The target is HicA from Burkholderiales, the toxin of a bacterial toxin–antitoxin pair. The site lies along its N-terminal helix, the loop residues at either end, and a neighbouring helix near the C-terminus. The binder is a 124-residue nanobody.

Target sequence: MANIVKVLAQMESSPGGVRFADLVSVCEHFFGAARQSGSSHAVFKTPWAGDPRVNIQNDKGKAKAYQVRQVLQAIAKLKGQGNEL

Starting nanobody: EVQLVESGGGLVQPGGSLRLSCAASGFPKSFFPPSWVRQAPGKGLEWVAVILGLIGLIDYVDSVKGRFTISRDNAKKSLYLQMNSLRAEDTAVYYCARNTPNSPPDDMDDFKVRGQGTLVTVSS

Folding the sequences together gives this model.
């Protein structure tokens, strides 16, 4: 199983355990280089206006679970898949 | 409460086909089981296929690519594995599986949440 797919599977099954660095890598894969980045947060541009936004925060090395879920929604929208699966 | 029930296994000749089903209940939509795993006689657990429910990405172990197709039906809360061109090496107990919700930070894919399995035997 490819590394990016392993992180995506973790995002779906255990969003509270996702590392910030891993979430950054996923966002870079799907949305390109961060529009803004630092040690405490990263902001990625989306091709649409409004929600879902891709803004992720570093919480002691981990991503926030609700932001992980927002990123999944954004990836689904980018791919043209349904919002709910 | 959460339940997973695999079905559709059986005895089949090499080159044959089977369709496995996994009925899931008690899962929120976002935690629907994404994977098939299998355990051959005398061997450990092997990941076979994954379908990521929110984004629809699909991946397979190399040995089954082109022969197996994973799919899901969100309305029926079911996961499927269409197995074509079966070989003796595919003989195993097959499970649908997911990770424990909110697992400790070091767990990636634990596959601890799975049903009783369904036996597939490929023999002449």
């Amino acid at each position: 199983m490819a590394n990016i797919v392993k992180v995506l599977a973790q995002m779906e099954s255990s969003p509270g355990g996702v590392r910030f660095a891993d979430l950054v890598s996923v966002c870079e894969h799907f949305f390109g280089a961060a529009r803004q980045s630092g040690s405490s947060h990263a902001v990625f541009k989306t091709p649409w206006a409004g929600d879902p936004r891709v803004n992720i925060q570093n919480d002691k090395g981990k991503a926030k679970a609700y932001q992980v879920r927002q990123v999944l929604q954004a990836i689904a929208k980018l791919k043209g898949q349904g919002n709910e699966l | 409460e959460v339940q997973l029930v695999e079905s559709g296994g059986g005895l089949v000749q090499p080159g044959g086909s089977l369709r496995l089903s996994c009925a899931a209940s008690g899962f929120p939509k976002s935690f629907f089981p994404p994977s098939w795993v299998r355990q051959a006689p005398g061997k450990g657990l092997e990941w076979v296929a994954v379908i990521l429910g929110l984004i629809g990405l699909i991946d397979y172990v190399d040995s089954v690519k082109g022969r197996f197709t994973i799919s899901r039906d969100n309305a029926k809360k079911s996961l499927y594995l269409q197995m074509n061109s079966l070989r003796a090496e595919d003989t195993a107990v097959y499970y649908c599986a997911r990770n424990t919700p909110n697992s400790p930070p070091d767990d990636m894919d634990d596959f601890k949440v799975r049903g009783q399995g369904t036996l597939v035997t490929v023999s002449s």

All structures and outcomes here are computed predictions, and real binding may differ. Numbering is sequential along each chain and follows no antibody scheme.

At the start, the binder's CDR2 lays Leu52, Leu54 and Ile55 over a hydrophobic patch formed by target Leu8, Ala9, Leu72, Ile75 and Ala76, while its backbone hydrogen-bonds to target Glu12. Binder Trp47 and Val50 meet target Met1, and in CDR3, Asp106 forms a salt bridge with target Arg19. Each variant is built on the running best, initially this design.

## Variant 1: L54I/L57V

In CDR2, Leu54 rests against target Glu12 and Leu72, while Leu57 only grazes target Leu8. In the L54I/L57V variant, the predicted bond with the target is stronger than in the starting design, and it becomes the running best. Ile54 keeps the backbone hydrogen bond to Glu12 but leaves Leu72, and Val57 settles against target Val5 and Leu8. The compact valine may fit the helix surface better, though either mutation could be responsible.

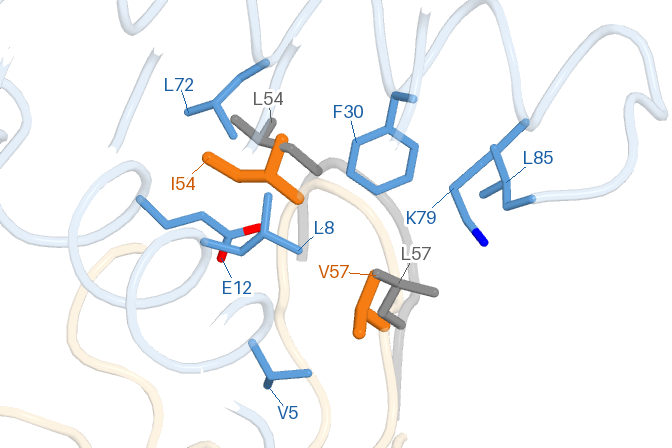
L54I/L57V, with old side chains gray, new ones orange, and target residues including Val5, Leu8, Glu12 and Leu72 blue. Only one of the repeated predictions is pictured each time, with dashes for its possible hydrogen bonds; a bond that most other predictions lack is treated as absent in the text.

## Variant 2: N102G/D106Y/M108T

In the running best's CDR3, Asn102 hydrogen-bonds to target Ser14, Asp106 touches target Met1 and pairs with target Lys6, and Met108 has no steady partner. The predicted affinity conferred by N102G/D106Y/M108T falls far below that of the running best. No reliable bound arrangement emerges. Removing a hydrogen bond and a salt bridge while loosening the loop with glycine may be too much at once.

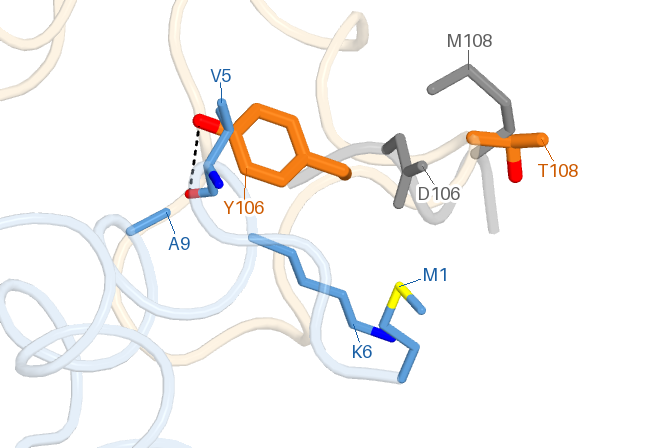
D106Y and M108T beside target Met1, Val5, Lys6 and Ala9.

## Variant 3: L52I/N102F

Binder Leu52 sits on target Leu8 and Ala9, and binder Asn102 bonds to target Ser14. Once L52I/N102F is introduced, the nanobody is expected to become a much weaker binder. Its placement is uncertain. Phenylalanine cannot make asparagine's side-chain hydrogen bonds, and isoleucine branches closer to the backbone than leucine, which may spoil the fit against the helix.

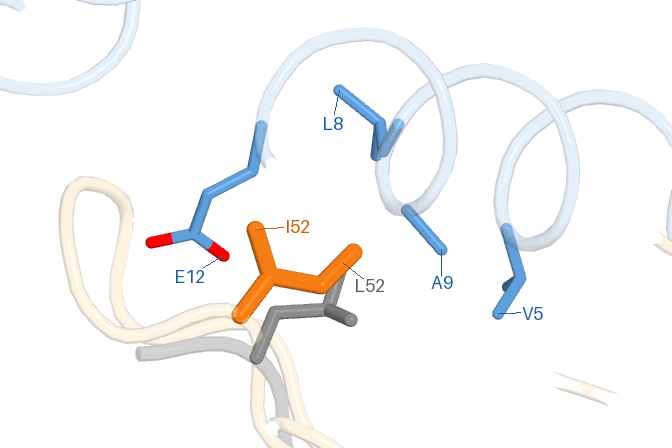
L52I beside target Val5, Leu8, Ala9 and Glu12.

## Variant 4: L52V/I54Y

Both mutations fall in CDR2, where Leu52 covers target Leu8 and Ala9 and Ile54 contacts target Glu12. Introducing L52V/I54Y decreases the modelled affinity. Val52 still reaches Leu8 and Ala9, and Tyr54 spreads across target Leu72, Gln73, Ala76, Asn83 and Leu85. However, the binder shifts, losing hydrogen bonds from its Ile55 backbone to Glu12 and its Asn102 to target Ser14. The extra packing apparently does not repay those losses.

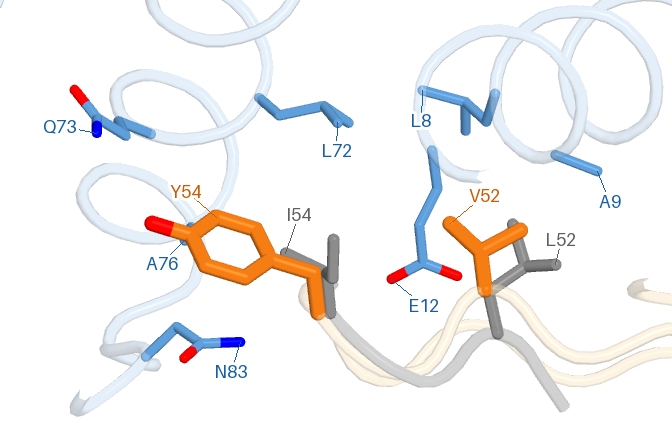
L52V/I54Y among target Leu8, Ala9, Glu12, Leu72, Gln73 and Ala76.

## Variant 5: L52I/D59M

Binder Leu52 lies on target Leu8 and Ala9. Further along CDR2, Asp59 touches target Met1 and Val5 and hydrogen-bonds to the backbone of target Ala2. The computed result for L52I/D59M is far weaker binding, with no well-defined complex. Methionine lacks the carboxylate that holds the target's N-terminus, but L52I also appeared in variant 3 and may share the blame.

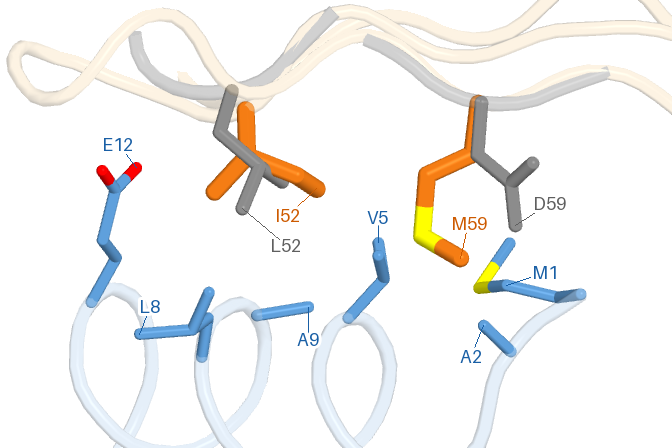
L52I/D59M laid onto the earlier design's pose, near target Met1, Ala2, Val5 and Leu8.

## Variant 6: G53E/D59E/R98K

The backbone of binder Gly53 bonds to target Glu12, binder Asp59 holds target Ala2, and CDR3's Arg98 brushes target Ser13. G53E/D59E/R98K is a probable impairment of predicted binding, and a large one. The nanobody finds no convincing position. A glutamate at 53 could repel Glu12, and the longer acid at 59 could overshoot its backbone partner.

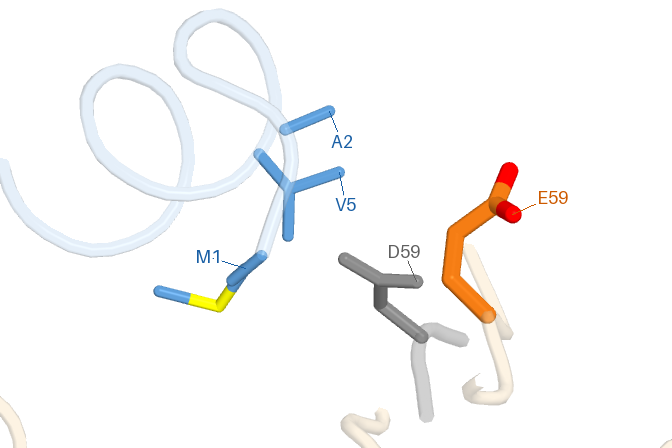
D59E beside target Met1, Ala2 and Val5.

## Variant 7: I55T/D106Y

Binder Ile55 lies among target Leu8, Leu72, Ile75 and Ala76, with its backbone bonded to target Glu12, while binder Asp106 pairs with target Lys6. The I55T/D106Y variant is predicted to bind more strongly than the running best, and replaces it.

Thr55 keeps the backbone bond, adds a side-chain hydrogen bond to Glu12, and still touches Leu72 and Ile75. Tyr106 has no steady contact. The binder shifts, bringing its Thr100 onto target Ala9 and its Pro101 onto target Met1, while its Val50, Val57 and Asn102 release target Met1, Val5 and Ser14, respectively. Threonine's hydroxyl and methyl plausibly suit this border between a charge and a hydrophobic patch, although its effect is not isolated.

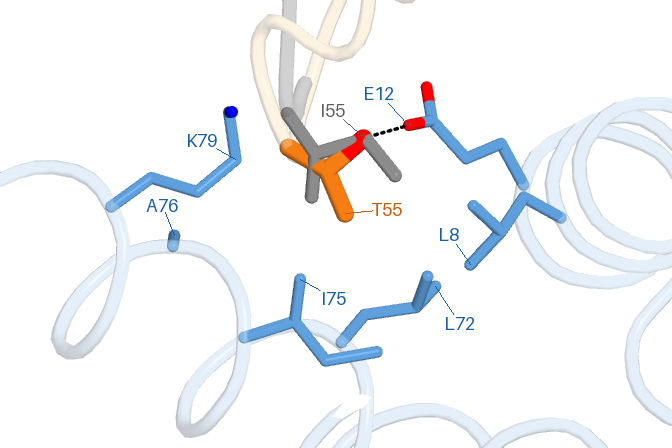
I55T among target Leu8, Glu12, Leu72, Ile75 and Ala76.

## Variant 8: L52P/I54V/P101E

Binder Leu52 covers target Leu8 and Ala9, Ile54 meets target Glu12 and Leu72, and Pro101 touches target Met1. The affinity computed for L52P/I54V/P101E trails that of the running best by a wide margin. There are no dependable contacts to inspect, but proline at 52 could distort the backbone that CDR2 presents to Glu12.

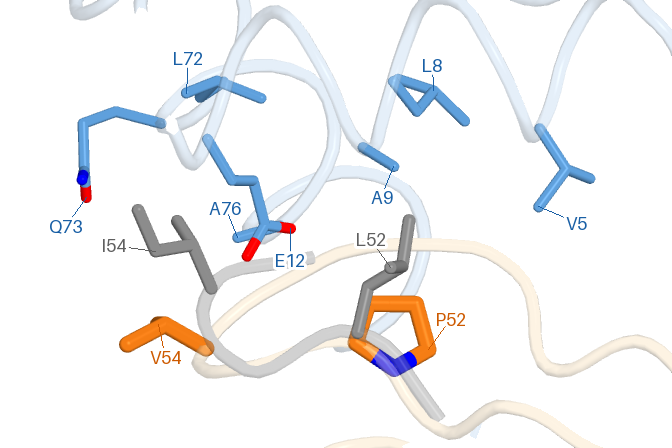
L52P and I54V laid onto the earlier design's pose, near target Leu8, Ala9, Glu12 and Leu72.

## Variant 9: G56T/D59E

In CDR2, Gly56 skims target Lys79, and Asp59 bonds to target Ala2 between Met1 and Val5. With G56T/D59E, the nanobody becomes a weaker binder in the prediction. Thr56 gains nothing, and Glu59 loses the hydrogen bond and most of the packing. Binder Thr100 and Pro101 also disengage, though Phe31 in CDR1 meets target Ser13. Since glutamate preserves the charge, side-chain length seems to matter at 59.

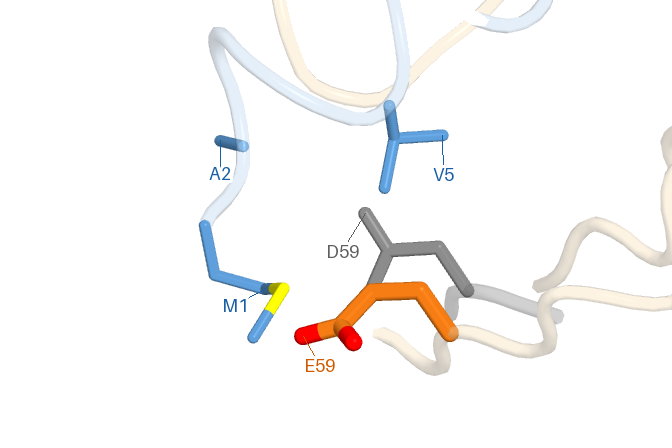
D59E near target Met1, Ala2 and Val5.

## Variant 10: G53H/P101F

Binder Gly53 bonds to target Glu12 through its backbone, and binder Pro101 rests on target Met1. Introducing G53H/P101F leaves the predicted affinity about unchanged, so the running best stays. His53 preserves the backbone bond, and Phe101 covers target Met1, Lys6, Ala9 and Gln10. The binder shifts and gains further contacts, including a hydrogen bond from its Asn102 backbone to Gln10, while its Thr100 leaves Ala9. The contacts do not explain why this broader interface brings no benefit.

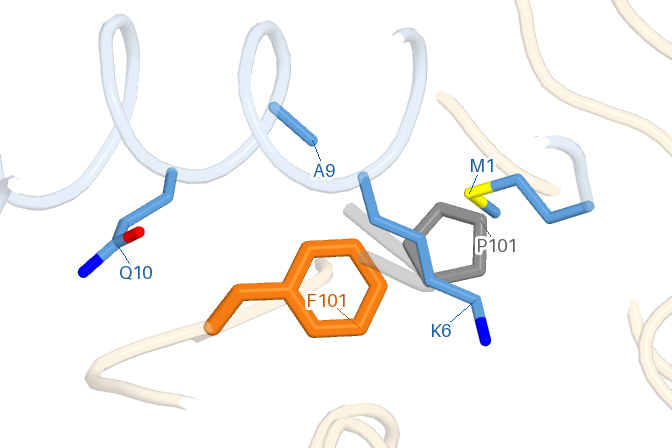
P101F with the old binder laid onto the new pose, beside target Met1, Lys6, Ala9 and Gln10.

## Variant 11: G56D/D59P

Binder Gly56 lies just within reach of target Lys79, and binder Asp59 holds the backbone of target Ala2. Binding computed for G56D/D59P is much weaker, and the complex is poorly defined. Proline cannot replace the carboxylate's hydrogen bond and may disturb the strand, which could outweigh any attraction between Asp56 and Lys79.

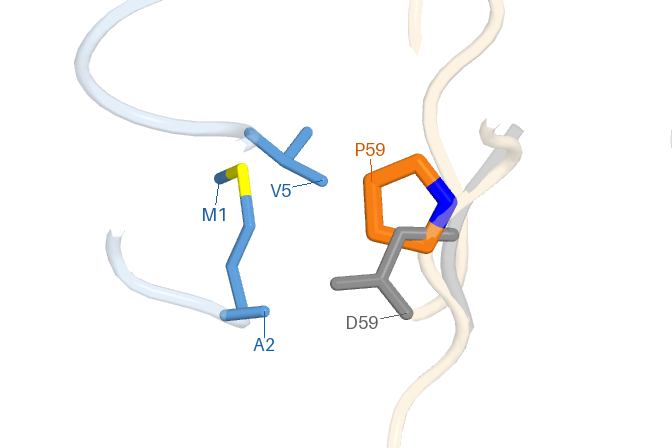
D59P laid onto the earlier design's pose, beside target Met1, Ala2 and Val5.

## Variant 12: T55N/N102T

Binder Thr55 bonds to target Glu12 and leans on target Leu72 and Ile75, whereas binder Asn102 now only brushes target Lys6. For T55N/N102T, the prediction points to a severe impairment, with no trustworthy docking. Asparagine can form hydrogen bonds, but it has a different reach and lacks threonine's methyl, so polarity alone may be insufficient at 55. N102T could also contribute.

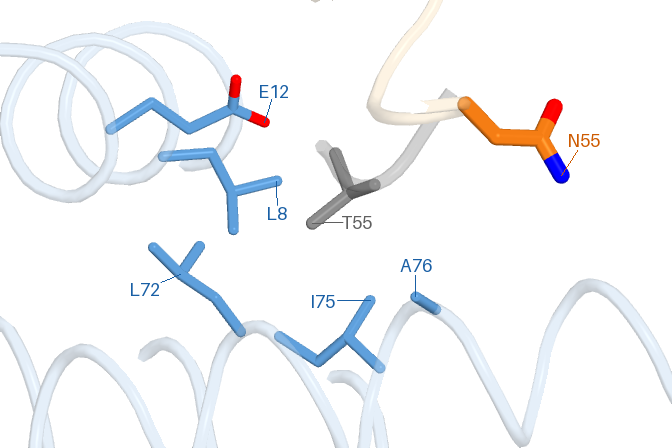
T55N laid onto the earlier design's pose, among target Leu8, Glu12, Leu72 and Ile75.

## Variant 13: G53A/P101A/Y106F

Binder Gly53 bonds to target Glu12, Pro101 touches target Met1, and Tyr106 has no steady partner. In the G53A/P101A/Y106F variant, modelled binding is stronger than in the running best, and all three mutations carry forward.

Ala53 keeps the backbone bond, Ala101 makes no lasting contact, and Phe106 grazes target Gln10 and Ser14. The binder shifts, returning its Val57 to target Val5 and lifting its Thr100 off target Ala9. Alanine may steady CDR2, or the altered CDR3 may let it seat better, but the contacts offer no clear explanation.

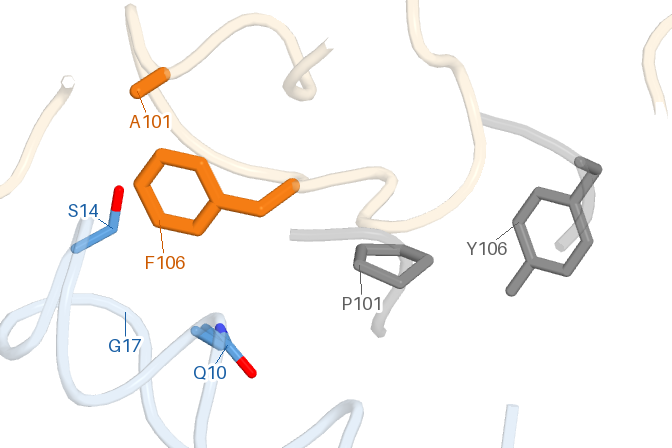
P101A and Y106F with the old binder laid onto the new pose, near target Gln10, Ser14 and Gly17.

## Variant 14: F31I/L52V

Binder Phe31 makes glancing contact with target Ser13, and binder Leu52 remains on target Leu8 and Ala9. The expected affinity with F31I/L52V lags far behind that of the running best, and the nanobody cannot be placed with confidence. Valine may fill leucine's space poorly, consistent with variant 4, or Phe31 may help support the binder's own loops.

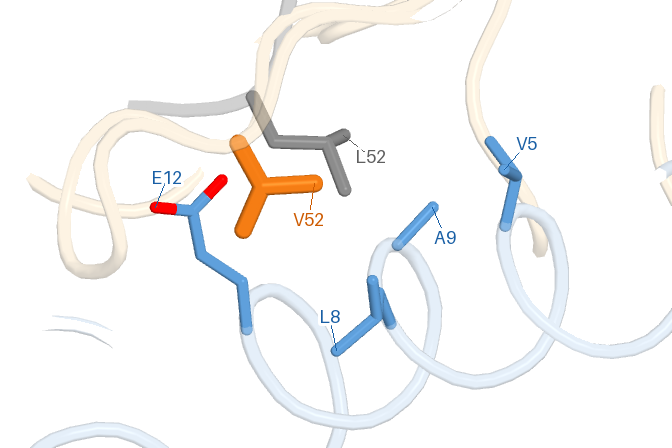
L52V beside target Val5, Leu8, Ala9 and Glu12.

## Variant 15: I54P/T55V/F106Y

Binder Ile54 and Thr55 both bond to target Glu12 and touch target Leu72, while binder Phe106 skims target Gln10 and Ser14. Once I54P/T55V/F106Y is introduced, the nanobody is predicted to bind far more weakly, without a settled orientation. Proline removes a backbone NH and valine removes the hydroxyl, so together they probably undo much of the grip on Glu12.

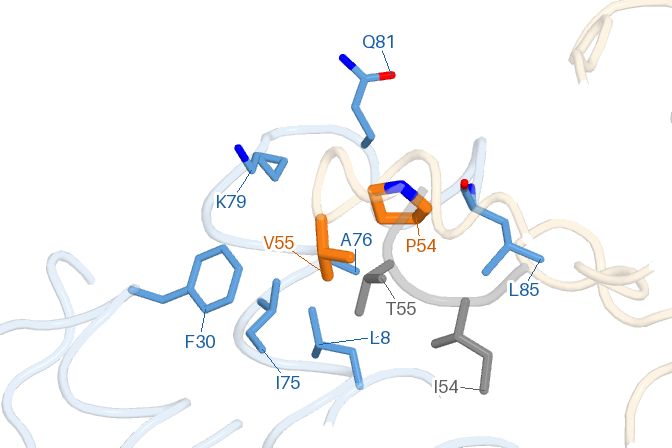
I54P and T55V with target Leu8, Phe30, Ile75, Ala76 and Lys79.

## Variant 16: L52Y/T55N/G56A

Within CDR2, Leu52 covers target Leu8 and Ala9, Thr55 engages target Glu12, Leu72 and Ile75, and Gly56 lies near target Lys79. Introducing L52Y/T55N/G56A sharply decreases the computed affinity, and no credible complex results. Tyrosine may be too bulky against the helix, and T55N again accompanies a large loss, though the three effects cannot be separated.

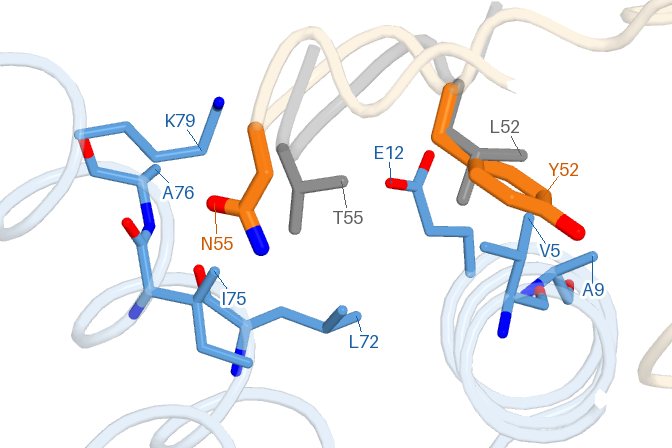
L52Y and T55N laid onto the earlier design's pose, near target Ala9, Glu12, Leu72 and Ile75.

## The final design

The overall best is variant 13, which carries G53A/L54I/I55T/L57V/P101A/D106F relative to the start. It is predicted to bind far better than the starting nanobody, with moderate confidence in the modelled interface.

Final sequence: EVQLVESGGGLVQPGGSLRLSCAASGFPKSFFPPSWVRQAPGKGLEWVAVILAITGVIDYVDSVKGRFTISRDNAKKSLYLQMNSLRAEDTAVYYCARNTANSPPFDMDDFKVRGQGTLVTVSS

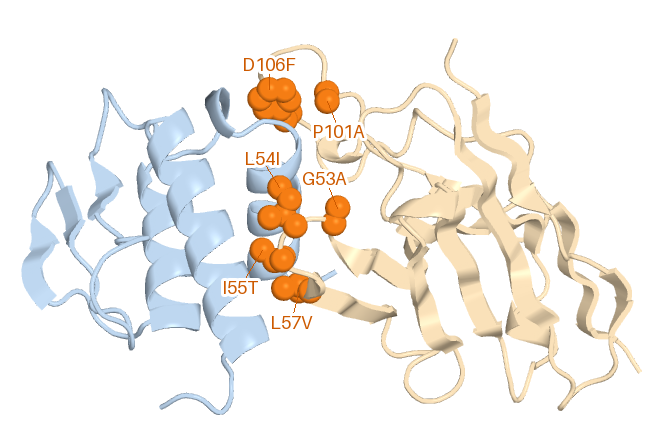
The whole final complex, with the target pale blue, the binder pale orange, and side chains that differ from the start as orange spheres.

## What HicA wants from a binder

The predictions favor an interface carried by CDR2 and centred on target Glu12. The backbones of binder residues 53 to 55 hydrogen-bond to that glutamate, and threonine at 55 adds its hydroxyl while packing against target Leu72 and Ile75. Around this centre, the favored side chains are aliphatic: leucine at 52 on target Leu8 and Ala9, alanine at 53, isoleucine at 54 on target Leu72, and valine at 57 on target Val5, Leu8 and Lys79. At the target's N-terminus, the short aspartate at binder position 59 holds the Ala2 backbone, while binder Trp47 and Val50 cover target Met1.

CDR3 appears more adaptable. It ends with Met108 on target Ala9 and Asp109 paired with target Lys6, but its contacts vary among the better designs, and a broader footprint does not necessarily help.

The predictions disfavor variants that replace Leu52 or Asp59, put proline in CDR2, or exchange Thr55 for asparagine or valine. Glutamate at 53 and tyrosine at 54 also deserve caution. Every one of these mutations came with others, so the recurring losses at 52 and 59 are firmer guidance than any single comparison.